Biochemist: The target is an arthropod mitochondrial glutaredoxin-related protein 5: MAFSLAGRLGLATTTALLRSPAAATAAAAAASSPLRLLCTASIADKISKLVKEDKVVVFMKGVPENPRCGFSNAVVQVLRMHGVDYSAHNVLEDEALRQGIKDFSNWPTIPQVYIDGQFVGGCDILLQMHQNGELVDELAKVGIKSLLVDAASSAEGSTNEKQEKR

The starting design is a 77-residue minibinder: DDDDDEDDPEAEIEAMMKIIKILRKELKKPDISRELKRQFREMMANFKNFLRALAKASGLGDELDEFLAEFEEMEDE

Predicted structure:
């Protein structure tokens, strides 16, 4: 009758999850003094990894639950309407990130939106892409189906012919 | 000093008003699912509260309050 222990094997799985992130981070920090290299030149490398960590990545002022400026709030609302799961990074809590992301994109303002690791633009461009339907297309390219497509694709597909062939 | 767009509150308000108009248009679509309609109403309410606070901080609150009051009259359905 060891299946209540099987529930504890799920506990062991939880322990492994808790170890993975902390152990990997600590090991990377401790070996052969890579810390000095990370401190001097790593913000661009960090950002390169951040923009690739999810299909949609946003750098904003505040967090999605509490945006700190109107432009960041507008971006959050557009992505929310489409039902997009994205990774958000609050630049107000990390000054090196705030300056680094502007240098990385060569774009002077926040928020900044990345899709599939590519800088798309800020609030104005995202809003324009939403209004002209390009945002749905870009999300589909990375495998994200917008809630607005599922809700009611109006009778707009005049060429409802499938795309000829596979 | 000029690293952000926070020194242009009229532009922020204008962008946010575009969001309100978009949400209103989506809420009026007859084929919108009930689940999305409920979600967009909640988004609208929270967004209006943020926009009001921003406009008051920027000295534009009176004109915005009139717009939002008119907008609330149009939400009765």
């Amino acid at each position: 009758m060891a299946f209540s222990l099987a529930g504890r094997l799920g506990l062991a799985t939880t322990t492994a999850l808790l170890r993975s992130p902390a152990a990997a981070t600590a090991a990377a920090a401790a070996a052969s003094s890579p810390l000095r290299l990370l401190c001097t030149a790593s913000i661009a490398d960090k950002i390169s990894k951040l923009v690739k960590e999810d299909k949609v990545v946003v750098f904003m002022k505040g967090v999605p639950e509490n945006p700190r400026c109107g432009f960041s709030n507008a971006v959050v609302q557009v992505l929310r309407m489409h039902g997009v799961d994205y990774s958000a990074h609050n630049v107000l809590e990390d000054e090196a990130l705030r300056q680094g992301i502007k240098d990385f994109s060569n774009w002077p303002t926040i928020p900044q939106v990345y899709i599939d690791g590519q800088f798309v633009g800020g609030c104005d461009i995202l809003l324009q892409m939403h209004q002209n339907g390009e945002l749905v297309d870009e999300l589909a390219k990375v495998g994200i189906k917008s809630l607005l497509v599922d809700a009611a694709s109006s009778a707009e597909g005049s060429t409802n012919e499938k795309q000829e062939k596979r | 000093d000029d690293d952000d767009d926070e020194d242009d509150p009229e532009a922020e308000i204008e962008a946010m008003m575009k969001i309100i108009k978009i949400l209103r248009k989506e809420l009026k679509k007859p084929d919108i699912s009930r689940e999305l309609k409920r979600q967009f109403r909640e988004m609208m309410a929270n967004f209006k509260n943020f926009l009001r606070a921003l406009a008051k901080a920027s000295g534009l609150g009176d004109e915005l309050d009139e717009f939002l009051a008119e907008f609330e009259e149009m939400e009765d359905e």

Where do they meet?

Structural biologist: Binder helices 1 and 2 lie against a mostly helical target surface, running from G70 and F71 through Q77, R80 and M81, with L127 and L148 alongside. The binder's acidic N-terminal loop reaches target K61 and R98. All structures and effects of sequence changes here are computed predictions, not measurements.

Biochemist: The first step is D3→F with E12→Q. Binder D3 forms salt bridges with target R98 and K102, while E12 rests on target G70 and F71. Could these swaps boost binding?

Structural biologist: Yes, predicted binding improves, and both are kept. F3 only grazes target R68, L92 and R98. Q12 preserves the packing and adds a hydrogen bond to the G70 backbone. A neutral amide may suit that spot better than a carboxylate, though neither swap is tested alone.

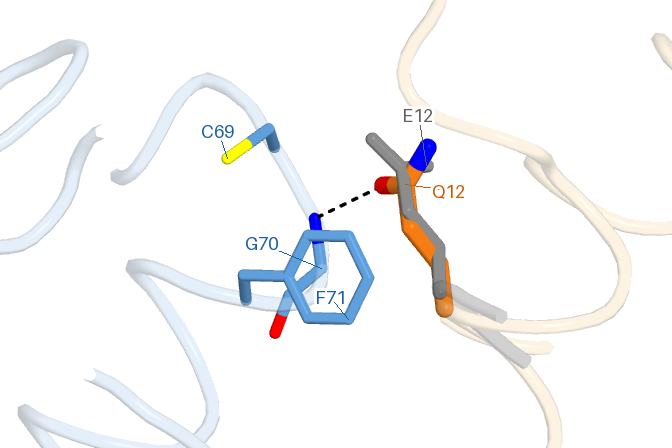
E12→Q near target C69, G70 and F71, with the old binder laid onto the new pose, the old side chain gray, the new one orange and target residues blue. Throughout, dashed lines are the polar contacts of just the one model drawn; the text follows the consensus of the predictions, so the two can differ.

Biochemist: Binder E6 has no lasting contact at this stage, and I19 sits against target A74, Q77 and L127. If we introduced E6→Y and I19→S, should we expect improvement?

Structural biologist: No, expect a large decline, so both are dropped. The binder can no longer be placed reliably. Small, polar serine probably cannot fill isoleucine's hydrophobic niche, although the tyrosine may also contribute.

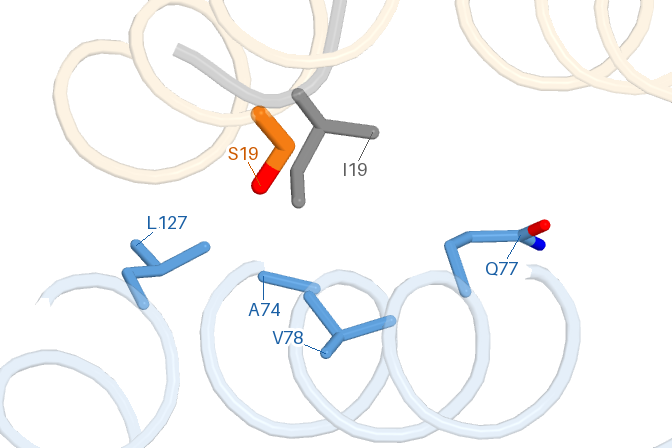
I19→S beside target A74, Q77, V78 and L127.

Biochemist: Binder E26 touches target L148, and F40 touches target M81 and L148. Can E26→Y with F40→M be regarded as beneficial?

Structural biologist: No, the pair is predicted to be strongly detrimental and is discarded. No dependable binding arrangement emerges. Flexible methionine may replace the flat aromatic ring poorly, or tyrosine may crowd the same patch.

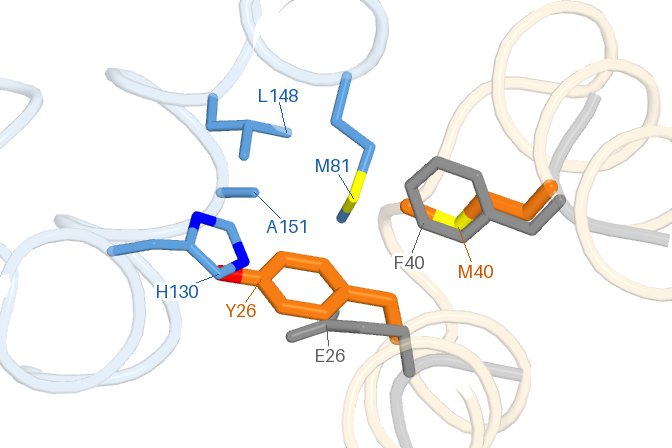
E26→Y and F40→M near target M81, H130, L148 and A151.

Biochemist: Binder D7 makes a salt bridge with target K61, and A11 brushes target F71. True or false: D7→Y with A11→I would cost some binding.

Structural biologist: True, much predicted binding is lost, and neither stays. Y7 finds no stable partner. I11 presses against F71, but binder Q12 loses its packing on target G70. The missing charge pair, or extra bulk beside Q12, could be responsible.

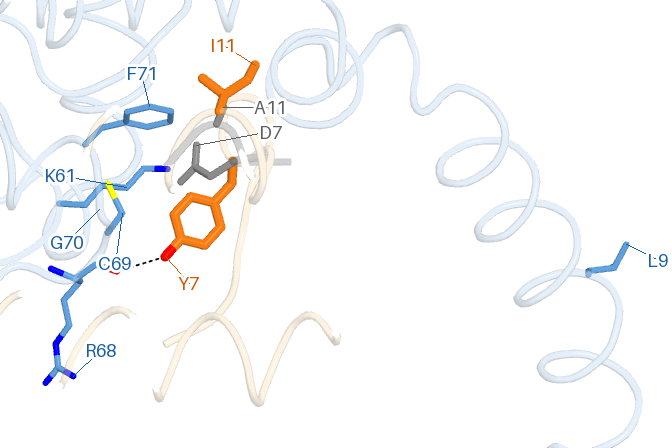
D7→Y and A11→I with target K61, G70 and F71.

Biochemist: Binder E10, in helix 1, has no regular partner on the target. Describe the consequence of E10→K.

Structural biologist: None, as modelled. Lysine makes no lasting contact either, which probably explains why reversing the charge matters so little. The best design so far keeps E10.

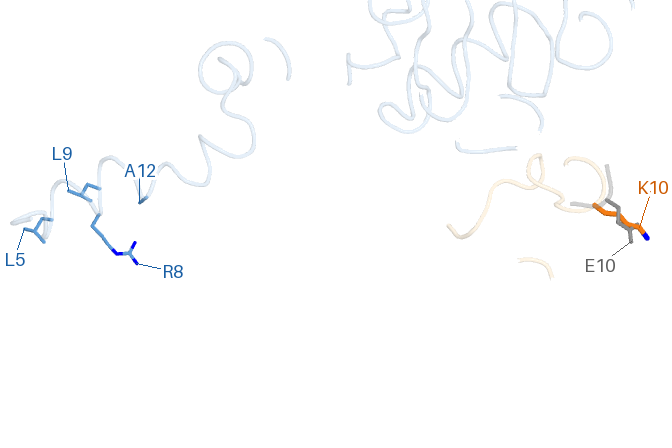
E10→K with target L5, R8, L9 and A12.

Biochemist: Binder D31, in the loop between helices 1 and 2, skims target A151 and A152. Could D31→A boost binding?

Structural biologist: No, predicted binding stays level, and D31 remains. The alanine settles against target A155, but such a small peripheral contact probably buries too little surface to help.

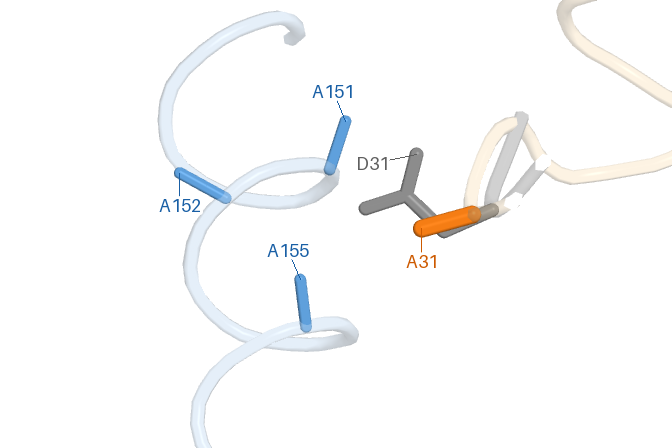
D31→A near target A151, A152 and A155.

Biochemist: Binder D2 lightly touches target R98, and A15 rests on target F71. If we introduced D2→I and A15→M, should the binder improve?

Structural biologist: Yes, improvement is expected, and both carry forward. I2 makes a backbone hydrogen bond with target R68, while M15 spans target F71, C123, D124 and L127. The binder shifts, bringing its I22 against L127 too. Methionine's long nonpolar chain may fill space that alanine leaves open, but the loop swap or the shift could equally explain the gain.

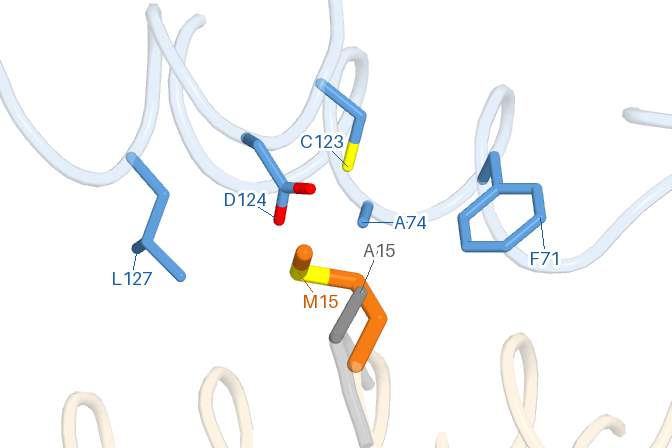
A15→M among target F71, A74, C123, D124 and L127.

Biochemist: In helix 2, binder M43 lies against target Q77, R80 and M81. Can M43→Q be regarded as beneficial?

Structural biologist: Yes, it is predicted to be beneficial and joins the best design so far. Q43 hydrogen-bonds to both the backbone and side chain of Q77 while still touching R80, which binder Q39 now contacts as well. An amide can donate and accept hydrogen bonds, so it probably matches this polar patch better than methionine does.

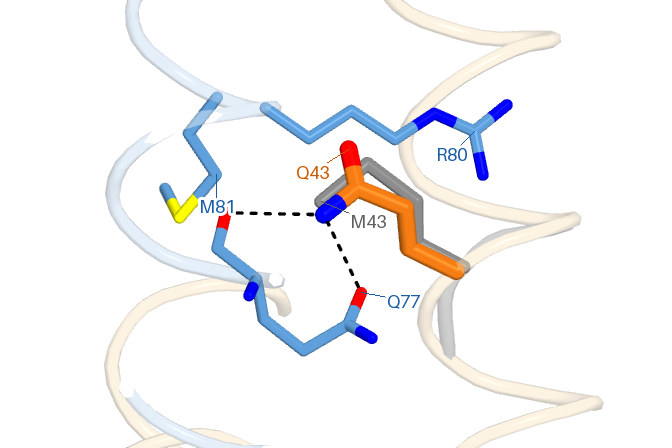
M43→Q beside target Q77, R80 and M81.

Biochemist: Binder F3 now just grazes target R68. Binder Q12 lies on target G70 and F71, hydrogen-bonding to the G70 backbone. True or false: F3→Y with Q12→K would cost binding.

Structural biologist: True, the computed loss is large, with no trustworthy placement of the binder, so both are rejected. I suspect the lysine, which puts a longer, charged side chain where an amide fits closely, but this step cannot clear the tyrosine.

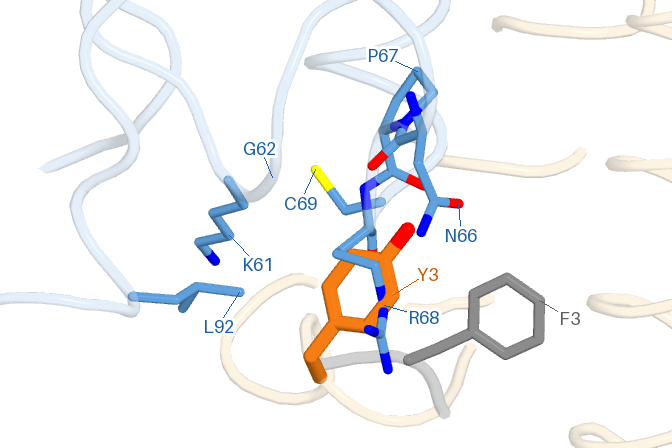
F3→Y near target K61, P67, R68 and L92, with the variant laid onto the earlier design's pose.

Biochemist: Binder E35 makes no persistent contact, while E42 forms a salt bridge with target R80. What is the consequence of E35→A with E42→D?

Structural biologist: None is predicted, and neither is adopted. A35 stays free of the target, and the shorter D42 loses the bridge. That charge pair may be worth little because water competes for both partners.

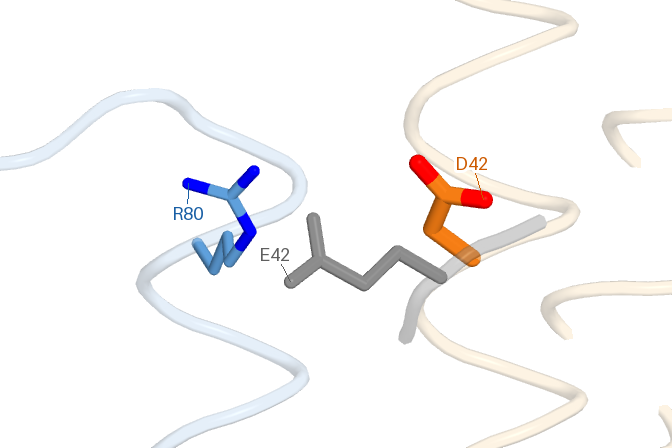
E42→D with target R80.

Biochemist: Binder M15 covers target F71, C123, D124 and L127, and E42 still pairs with target R80. Could M15→A with E42→S strengthen binding?

Structural biologist: No, modelled binding stays about level, so M15 and E42 remain. A15 touches only F71, and S42 has no stable partner. Target L127 loses binder I22 but gains binder I19. That repacking may compensate, and it cautions against crediting methionine for the earlier gain.

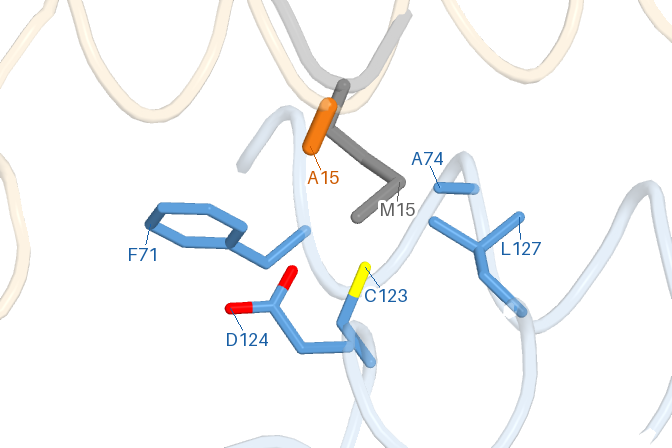
M15→A among target F71, A74, C123, D124 and L127.

Biochemist: Binder Q12 sits on target G70 and F71, with its hydrogen bond to the G70 backbone. If we introduced Q12→Y alone, should we expect improvement?

Structural biologist: No, expect a steep decline, so Q12 stays. The binder's position becomes uncertain. A bulky ring probably cannot fit against that backbone or reproduce the amide's hydrogen bond, consistent with the suspicion about lysine there.

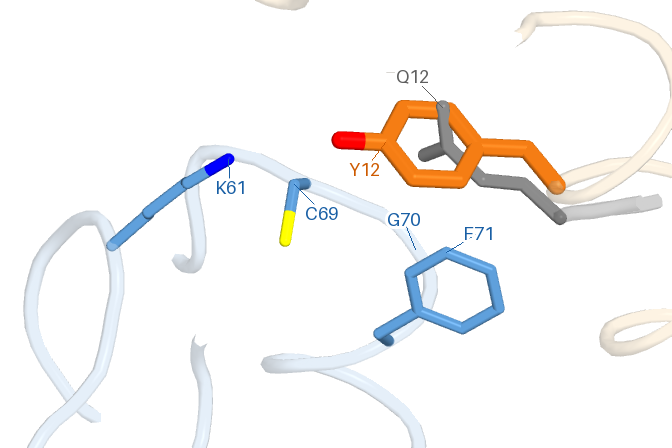
Q12→Y near target K61, C69, G70 and F71.

Biochemist: Binder I20 has no sustained target contact, while F47 lies across target N73, A74 and Q77. Can I20→L with F47→V be considered beneficial?

Structural biologist: Yes, the predicted effect is beneficial, and both are kept. L20 remains off the interface, and V47 touches only Q77. Binder M16 now reaches N73 and A74, and binder Q12 gains target C69, although binder M15 loses target D124. The smaller valine may let helix 1 settle closer, or leucine may adjust the binder's internal packing.

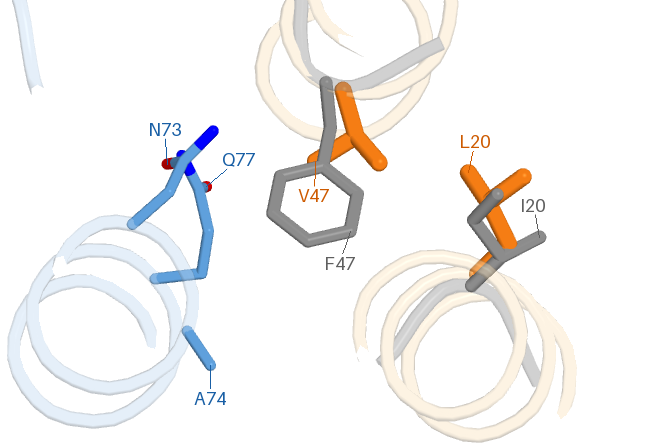
F47→V and I20→L with target N73, A74 and Q77.

Biochemist: Binder I22 contacts target M81, L127, H130 and Q131, while the binder's terminal E77 has no fixed partner. True or false: I22→L with E77→Q would cost binding.

Structural biologist: False, predicted binding is retained, though neither swap is taken up. L22 keeps those contacts except M81, and the binder's new Q77 stays unengaged. Binder D4 gains a salt bridge with target R98. Leucine, similarly sized and nonpolar, seems an adequate substitute.

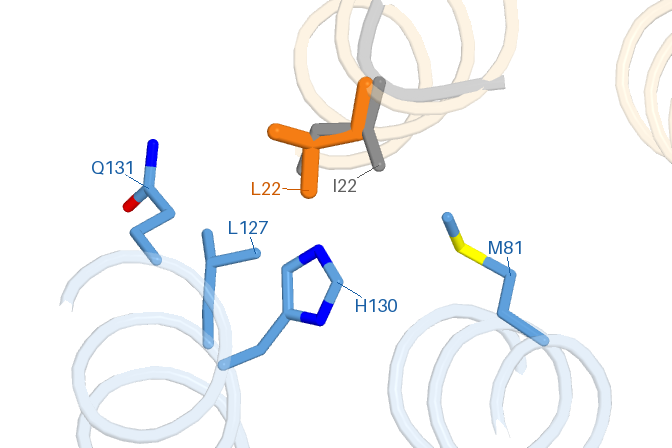
I22→L beside target M81, L127, H130 and Q131.

Biochemist: Binder A11 brushes target F71, and L27 makes no consistent target contact. Describe the consequence of A11→N with L27→I.

Structural biologist: None, by the prediction, so the best design so far stands. N11 still only brushes F71, and I27 stays off the target. Both positions probably tolerate modest changes because they contribute little to the interface.

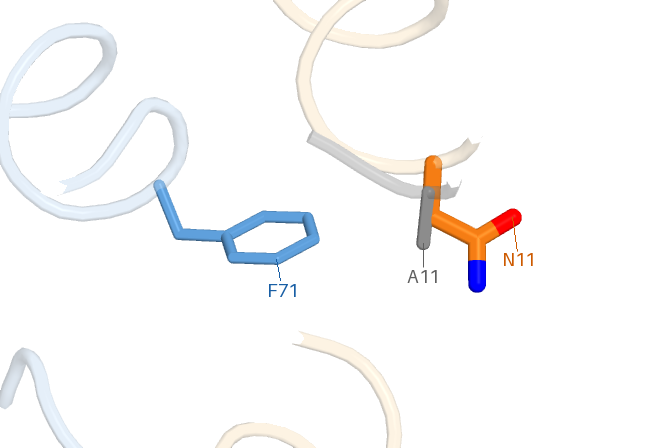
A11→N beside target F71.

Biochemist: With binder A11 grazing target F71 and binder E42 paired with target R80, could A11→N with E42→D boost binding?

Structural biologist: No, binding is expected to stay level, and neither is kept. N11 again skims F71. This time D42 holds the salt bridge, and binder N46 gains a hydrogen bond to target Q77. Aspartate variants fare alike with or without the bridge, suggesting that it matters little.

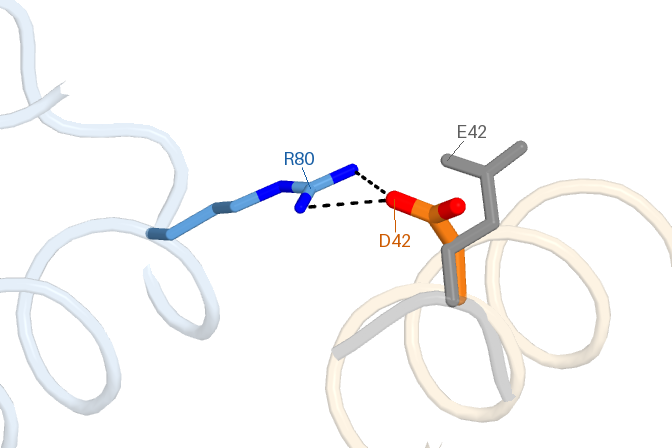
E42→D beside target R80.

Biochemist: Which design is best overall?

Structural biologist: The one carrying D2→I, D3→F, E12→Q, A15→M, I20→L, M43→Q and F47→V. Its interface is confidently modelled, and its predicted binding is far better than the starting design's: DIFDDEDDPEAQIEMMMKILKILRKELKKPDISRELKRQFREQMANVKNFLRALAKASGLGDELDEFLAEFEEMEDE

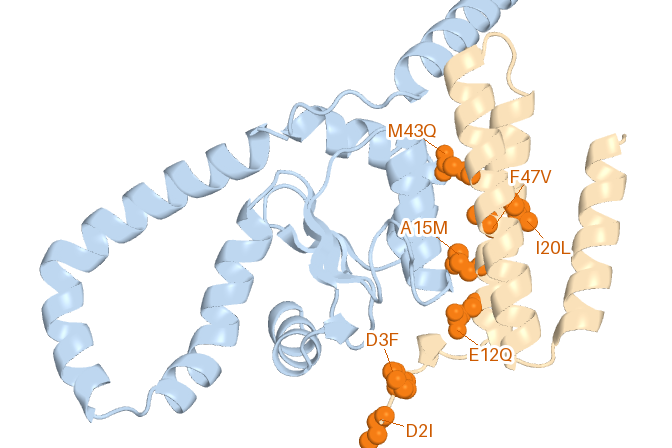
The whole final complex, with the target pale blue, the binder pale orange and side chains that differ from the start as orange spheres.

Biochemist: What does this target want from a binder?

Structural biologist: The predictions favor well-placed amides around a nonpolar core. Glutamine at binder position 12 bonds to the target's G70 backbone, and glutamine at 43 bonds to target Q77. Single swaps support both choices.

In the core, binder M15, M16, I19, I22, L23, F40 and F50 cover the target from C69 to M81, along with L127 and L148. Position 22 accepts either isoleucine or leucine, position 15 appears to tolerate alanine, and compact valine at 47 is favored together with leucine at 20. Acidic binder E6 and D7 pair with target K61, whereas the bridge from binder position 42 to target R80 looks dispensable.

The predictions argue most directly against tyrosine at binder position 12. From paired swaps, with less certain blame, they also discourage lysine there, serine at 19, methionine at 40 alongside tyrosine at 26, and losing the acid at 7 while adding bulk at 11.